Designing a minibinder against a bacterial antibiotic biosynthesis monooxygenase

How does a small protein grip a surface that mixes greasy side chains, charged groups and exposed backbone? Burying the greasy parts is favorable, but any polar group taken out of water needs a new partner. That was the problem posed by a site of helices and strands on a bacterial antibiotic biosynthesis monooxygenase.

The target had this sequence: MYGLIAKLTAVPNKREELIKILEEGTKNMPGCRSYILAKDAADENVVWVTEIWDRAESHDASLSLATVKDSVARAKPLIAGFEKVAVTNPVGGVGFPSAS

The starting minibinder, 92 residues long, had this one: SAEERGVREVQRSARRGFTRDIRALRRILEEAARRLGASPDEFLEAGVAAARELGYDLEPESEEDLIQYVMLLLLLSDYAIRIIVRRILRRQ

Here is the predicted structure of the unmutated complex.
């Protein structure tokens, strides 16, 4: 499996709007096993994104989906910062998405 | 291979992340271009081509807006990085 951990920083007062855009654009992505958005507990502008994919190629293909492209275009003006914190190989845990 | 080395070099530059500070973002772009032996304009042109291959119709309002789009796509897409590297290496 292919995992991503990213830190997004929204422009001031736009974190909720950024989250809504990301939720809308990521609802149906082939090969995506988990896509979790979380508000940072201390920094009001920070959103954490944790992703699990069956394979890296599925993640690459998702960026050409019409809904994802629309979300990237709408999100871009709201993003003050973006860091790919880690690329991982998820292996298990409670709540781990099964391969089926 | 030269392509895989090029991809790793661009990924190394992109690791600094995206920021709306255009001076910092231009520095990252310039470093990425330099690592491939290309000018910043050649790198940016390749970035536009990569965006089009992914199906993004970029209509930037300024050069700064274009740079922000391209640099954001590099962080989102390893495939975009590969397209850029391939296009630059073919011109050399």
């Amino acid at each position: 499996m292919y995992g991503l951990i990213a830190k997004l920083t929204a422009v001031p007062n736009k974190r909720e709007e950024l989250i809504k855009i990301l939720e809308e654009g990521t609802k149906n992505m082939p090969g995506c096993r988990s896509y979790i958005l979380a508000k940072d507990a201390a920094d009001e502008n920070v959103v954490w994104v944790t992703e699990i994919w069956d394979r890296a190629e599925s993640h690459d293909a998702s960026l050409s989906l019409a809904t994802v492209k629309d979300s990237v275009a709408r999100a871009k003006p709201l993003i003050a910062g973006f860091e790919k914190v880690a690329v991982t190989n998820p292996v298990g845990g409670v709540g781990f998405p099964s391969a089926s | 291979s030269a392509e895989e080395r090029g991809v790793r070099e661009v990924q190394r530059s992109a690791r600094r992340g995206f920021t709306r500070d255009i001076r910092a973002l231009r520095r990252i772009l310039e470093e990425a271009a330099r690592r491939l032996g290309a000018s910043p304009d050649e790198f940016l042109e390749a970035g536009v081509a990569a965006a089009r291959e992914l199906g993004y119709d970029l209509e930037p309002e300024s050069e700064e807006d274009l740079i922000q789009y391209v640099m954001l796509l590099l962080l989102l897409s390893d495939y975009a990085i590969r397209i850029i590297v391939r296009r630059i290496l073919r011109r050399q």

All structures and effects on binding came from a computer model, and none was measured. Each variant was built from the best design so far, the reference, and judged against it. Mutations were always in the binder.

1. The mutation Y69W, in helix 4, gave a predicted gain over the starting design. The tyrosine had rested against the target's K76; tryptophan kept that contact and extended to V72 and A73 of the same target helix. The binder's Q68 also picked up a hydrogen bond to that lysine. The larger ring probably covered more nonpolar surface, and this variant became the reference.

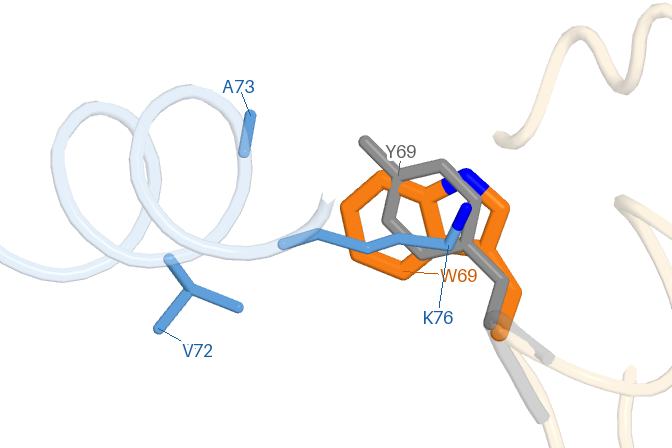
Y69W beside target V72, A73 and K76, with the old side chain in gray, the new one in orange and target residues in blue. These views use one predicted model apiece and draw its polar contacts as dashes; the discussion ignores those that don't recur across predictions.

2. With Q68E and L72I, both in helix 4, the design was more likely to bind, by the model. At binder position 68, a hydrogen bond to target K76 became a salt bridge. The isoleucine stayed against K76 but lost leucine's contact with target F82, and the binder's R20 lost a backbone hydrogen bond to target A80. Charge pairing was a plausible benefit, though neither mutation was tested alone. Both were carried forward.

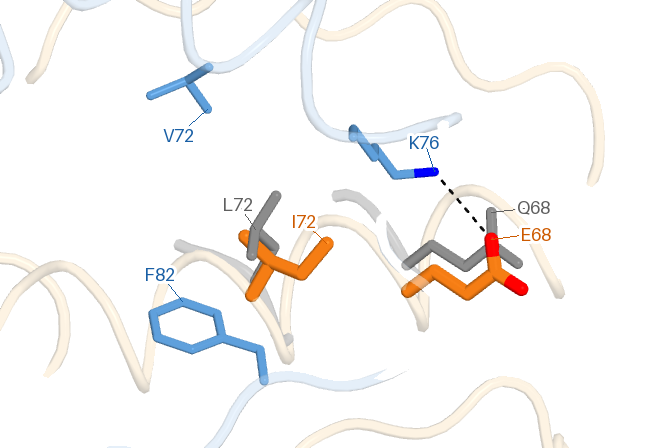
Q68E and L72I, shown with target V72, K76 and F82.

3. Combining S13L, P40F and Y79L produced what was expected to be a stronger binder. Positions 13 and 40 had no lasting contact with the target before or after, and leucine 79, in helix 5, lay against target D60 as tyrosine had. The difference appeared at the binder's R15, which now touched target K84 and hydrogen-bonded to the backbone of K84 and V85. The effect may have been indirect, with no single mutation identifiable as its cause. All three entered the reference.

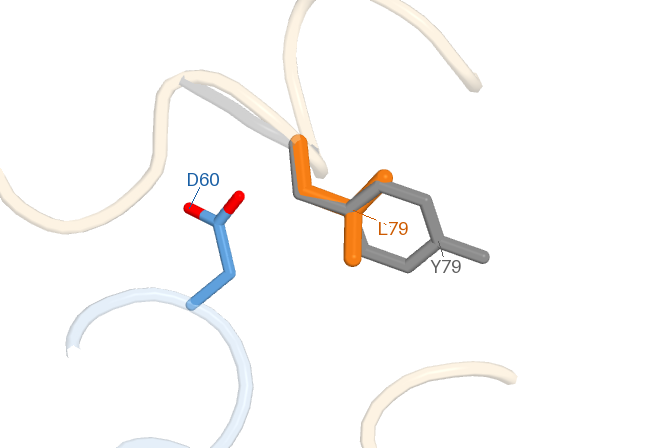
Y79L next to target D60.

4. R20M, in a binder loop, brought a large predicted loss and was dropped. Arginine had hydrogen-bonded to the backbone of target K76 and I79, despite lying near the lysine's positive charge. Methionine lay against target I79 and A80 and made a backbone hydrogen bond with A80, while the binder's F18 lost touch with target I79 and G81. Arginine's polar tip was apparently worth more than any repulsion it suffered.

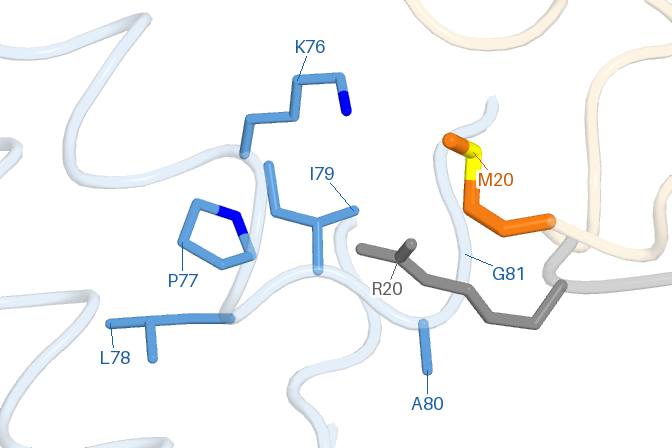
R20M alongside the target stretch from K76 to G81.

5. The helix 4 pair L75M and L76F made the design much less likely to bind, by the model, and neither was kept. Methionine preserved leucine's contacts with target F82 and K84 and added E83. Phenylalanine met the same target residues as before: L63, V72 and F82. The contacts did not explain the result, although a rigid ring may have fitted that hydrophobic patch less well than leucine.

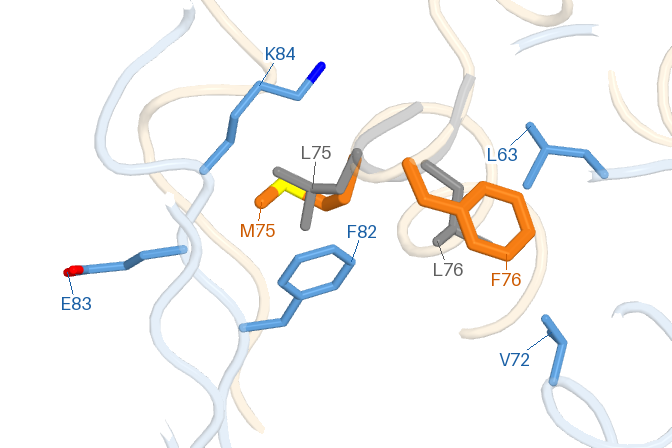
L75M and L76F among target L63, V72, F82, E83 and K84.

6. For E68L, L76W and D78A together, the result was a large predicted loss. The salt bridges from binder E68 to target K76 and from binder D78 to target K84 vanished, as did the contacts of binder R15. Tryptophan reached target H59 and V68 but no longer touched F82. Lost charge pairing, excess bulk or both could have been responsible. The reference stood.

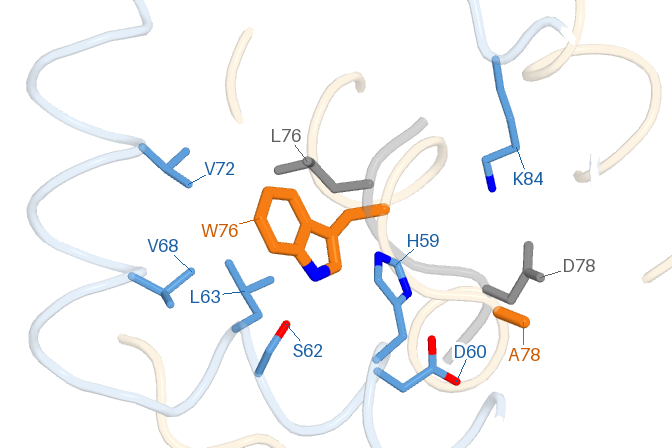
L76W and D78A, with target residues including H59, D60, L63, V68, V72 and K84.

7. A variant carrying R15F and D65K was expected to be a weaker binder, and was set aside. In helix 1, phenylalanine still leaned on target K84 but could not reproduce arginine's hydrogen bonds to the backbone. In helix 4, reversing the charge at position 65 removed a salt bridge to target K76 and left no persistent contact. A lysine was presumably a poor neighbor for another lysine, but the two mutations' effects were not separated.

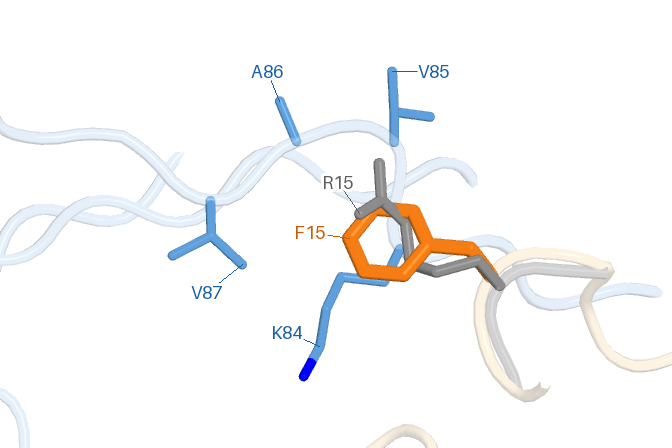
R15F near target K84, V85, A86 and V87.

8. L54Y, I72Y and L75K led to a large predicted loss, so the reference was unchanged. Tyrosine 54 traded a backbone hydrogen bond to target S64 for contact with L63. Tyrosine 72 spread beyond target K76 to V72, I79 and F82, while lysine 75 brought a charge beside F82. Meanwhile, binder Y56 lost its packing against target L63, and binder W69 against target V72. The new rings may have crowded out established contacts.

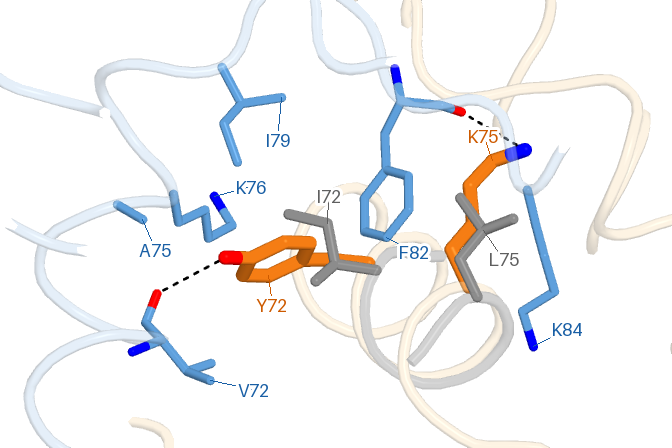
I72Y and L75K, drawn with target V72, A75, K76, I79, F82 and K84.

9. R15E with L75V left predicted binding about the same, and the reference was retained. Glutamate gave up arginine's contacts with target K84 and V85. Valine stayed against target F82 and added E83, but the backbone hydrogen bond to K84 disappeared. Unless the mutations offset each other, the hydrogen bonds of binder R15 mattered less than their arrival in variant 3 had suggested.

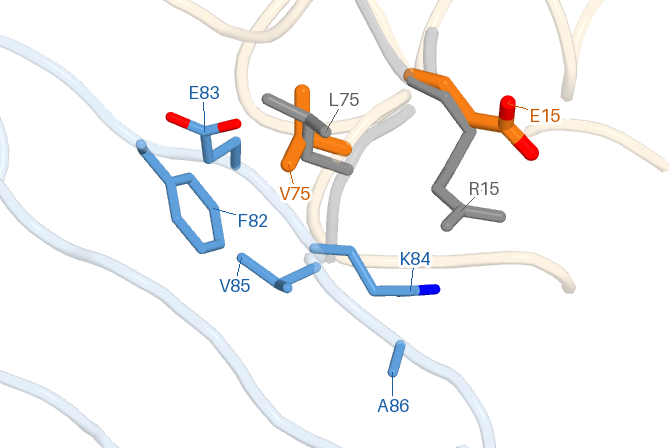
R15E and L75V along target F82, E83, K84, V85 and A86.

10. The loop mutation Y56W made no appreciable difference, by the model, and was not adopted. Like tyrosine, tryptophan donated a hydrogen bond to the backbone of target L63 and nestled against L63, K69 and V72. Both side chains combine an aromatic surface with a hydrogen-bond donor, which probably made them interchangeable here.

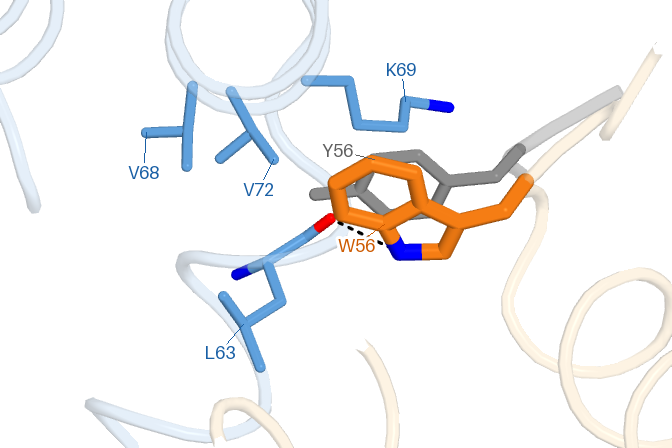
Y56W beside target L63, V68, K69 and V72.

11. With Y56M, L75M and L76G, the design was expected to be a much weaker binder, and all three were discarded. Methionine 56 lost the hydrogen bond to target L63 and the contact with V72, while methionine 75 again added target E83. Glycine only grazed the target where leucine had covered L63, V72 and F82. Uncovering that patch was a likely cost, though L75M was also shared with the unfavorable variant 5.

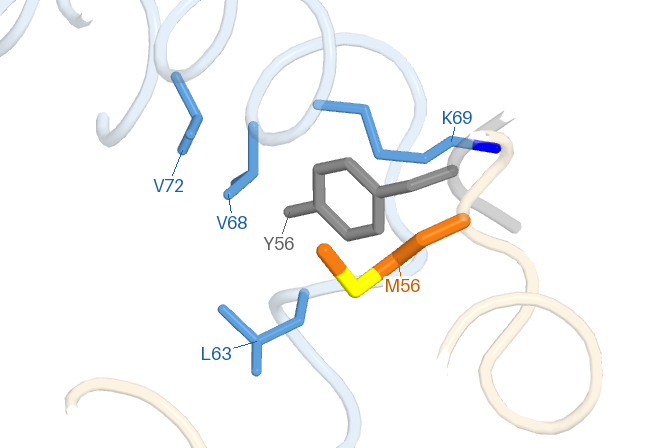
Y56M, shown with target L63, V68, K69 and V72.

12. On its own, F18H caused a large predicted loss and went no further. From its loop, phenylalanine had lain across target I79, A80, G81 and F82, with a backbone-to-backbone hydrogen bond to F82. Histidine kept none of this and touched only target E83; binder R20 also lost its bond to target K76. The smaller, more polar ring seemed unable to seat the loop on the target strand.

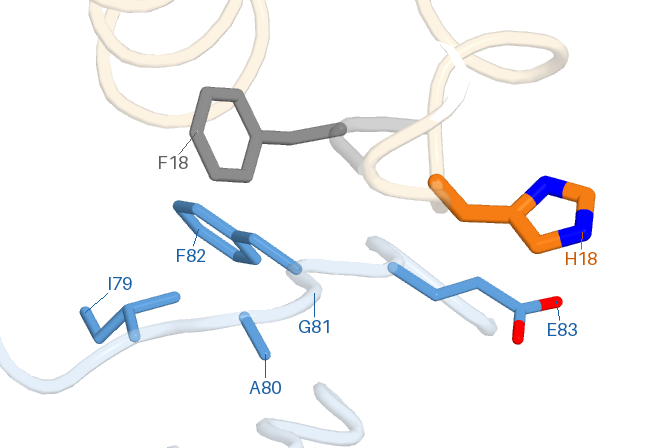
F18H against the target stretch from I79 to E83.

13. R15A and F18I made binding less likely, by the model, and were not retained. Alanine had no stable contact with the target. Isoleucine preserved the backbone hydrogen bond and packing with target F82 but lost I79, A80 and G81, and binder R20 let go of the backbone of target K76 and I79. Since R15 had appeared dispensable in variant 9, the missing aromatic ring was the likelier cause, though it was not isolated.

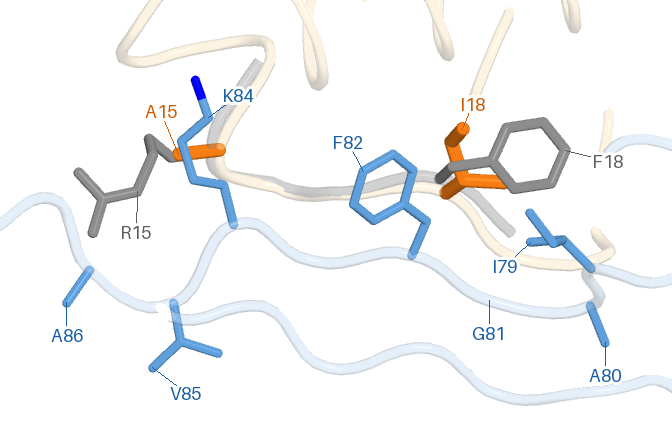
R15A and F18I, with target I79 to F82 and K84 to A86.

14. A variant with F18Y, E68N and L79M showed a predicted loss, leaving the reference in place. Tyrosine kept phenylalanine's contacts and methionine stayed on target D60, but asparagine merely brushed target K76, with no salt bridge. Binder R20 exchanged its hydrogen bond to the backbone of target K76 for one to P77, and binder W69 lost target A73. Several small disturbances around the lysine may have added up.

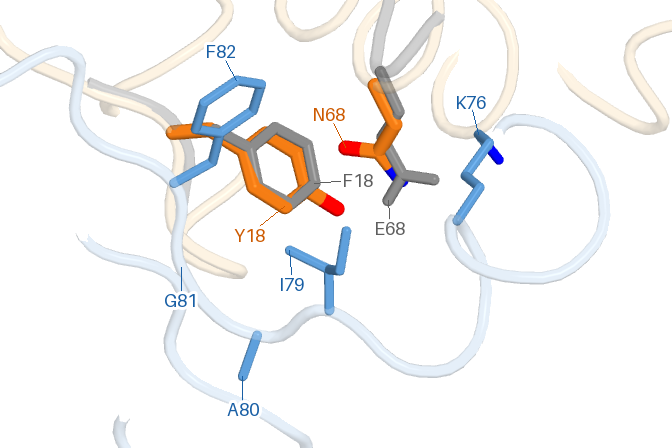
F18Y and E68N near target K76, I79, A80, G81 and F82.

15. E68D was about as likely to bind as the reference, by the model, and glutamate stayed. Aspartate, one carbon shorter, hardly reached target K76 and made no salt bridge. That bridge therefore seemed inessential, perhaps because binder D65 still paired with the lysine and a nearby negative charge was enough.

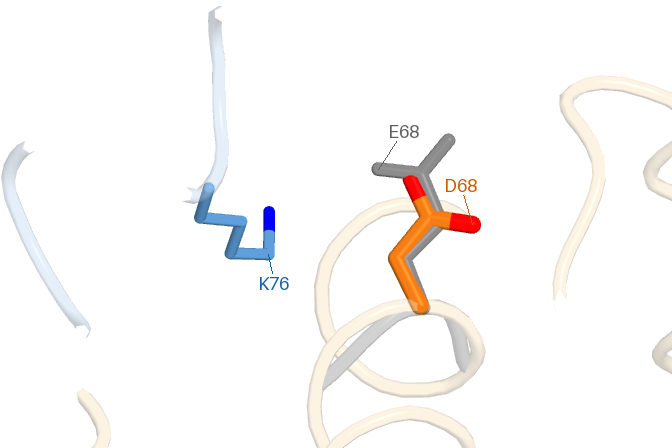
E68D next to target K76.

16. R20I was expected to give a much weaker binder, and was rejected. Isoleucine touched target A80 and formed a backbone hydrogen bond with it, but arginine's bonds to target K76 and I79 were gone. Binder R15 also lost target K84, and binder L76 lost target L63. As with methionine, a hydrophobic side chain apparently could not replace one that donated hydrogen bonds.

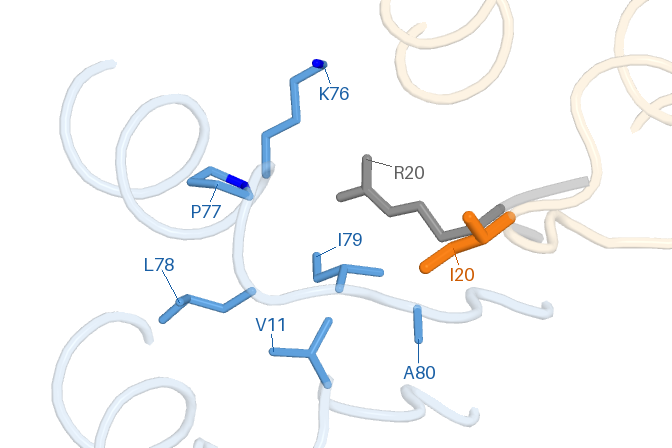
R20I, drawn with target V11 and K76 to A80.

The best design overall was variant 3, which carried S13L, P40F, Q68E, Y69W, L72I and Y79L. By the model, it was far more likely to bind than the starting design, and its interface was predicted with confidence.

Its sequence was: SAEERGVREVQRLARRGFTRDIRALRRILEEAARRLGASFDEFLEAGVAAARELGYDLEPESEEDLIEWVMILLLLSDLAIRIIVRRILRRQ

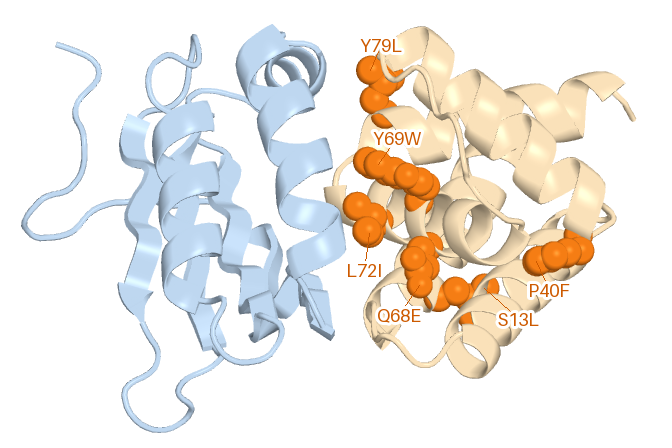
The whole final complex, with the target in pale blue, the binder in pale orange and side chains that differ from the start as orange spheres.

So what did this target want from a binder? In the loop facing target K76 to F82, the predictions favored phenylalanine at binder position 18, to lie across the strand, and arginine at 20, to bond to the backbone. Against the target helices, they preferred tryptophan to tyrosine at 69 and accepted either at 56. Those lessons rested on single mutations.

Combined mutations gave less certain guidance. The predictions favored acidic binder residues at 65 and 68 near target K76, and at 78 near target K84. They also favored moderately sized aliphatic side chains: isoleucine at 72, leucine or valine at 75, and leucine at 76, on the patch formed by target L63, V72 and F82. Binder position 15 appeared more forgiving.

By the model, the clearest things to avoid were histidine at 18 and hydrophobic replacements at 20, followed by a positive charge at 65, a neutral residue at 68, extra bulk at 72, methionine or lysine at 75, and an aromatic ring or glycine at 76.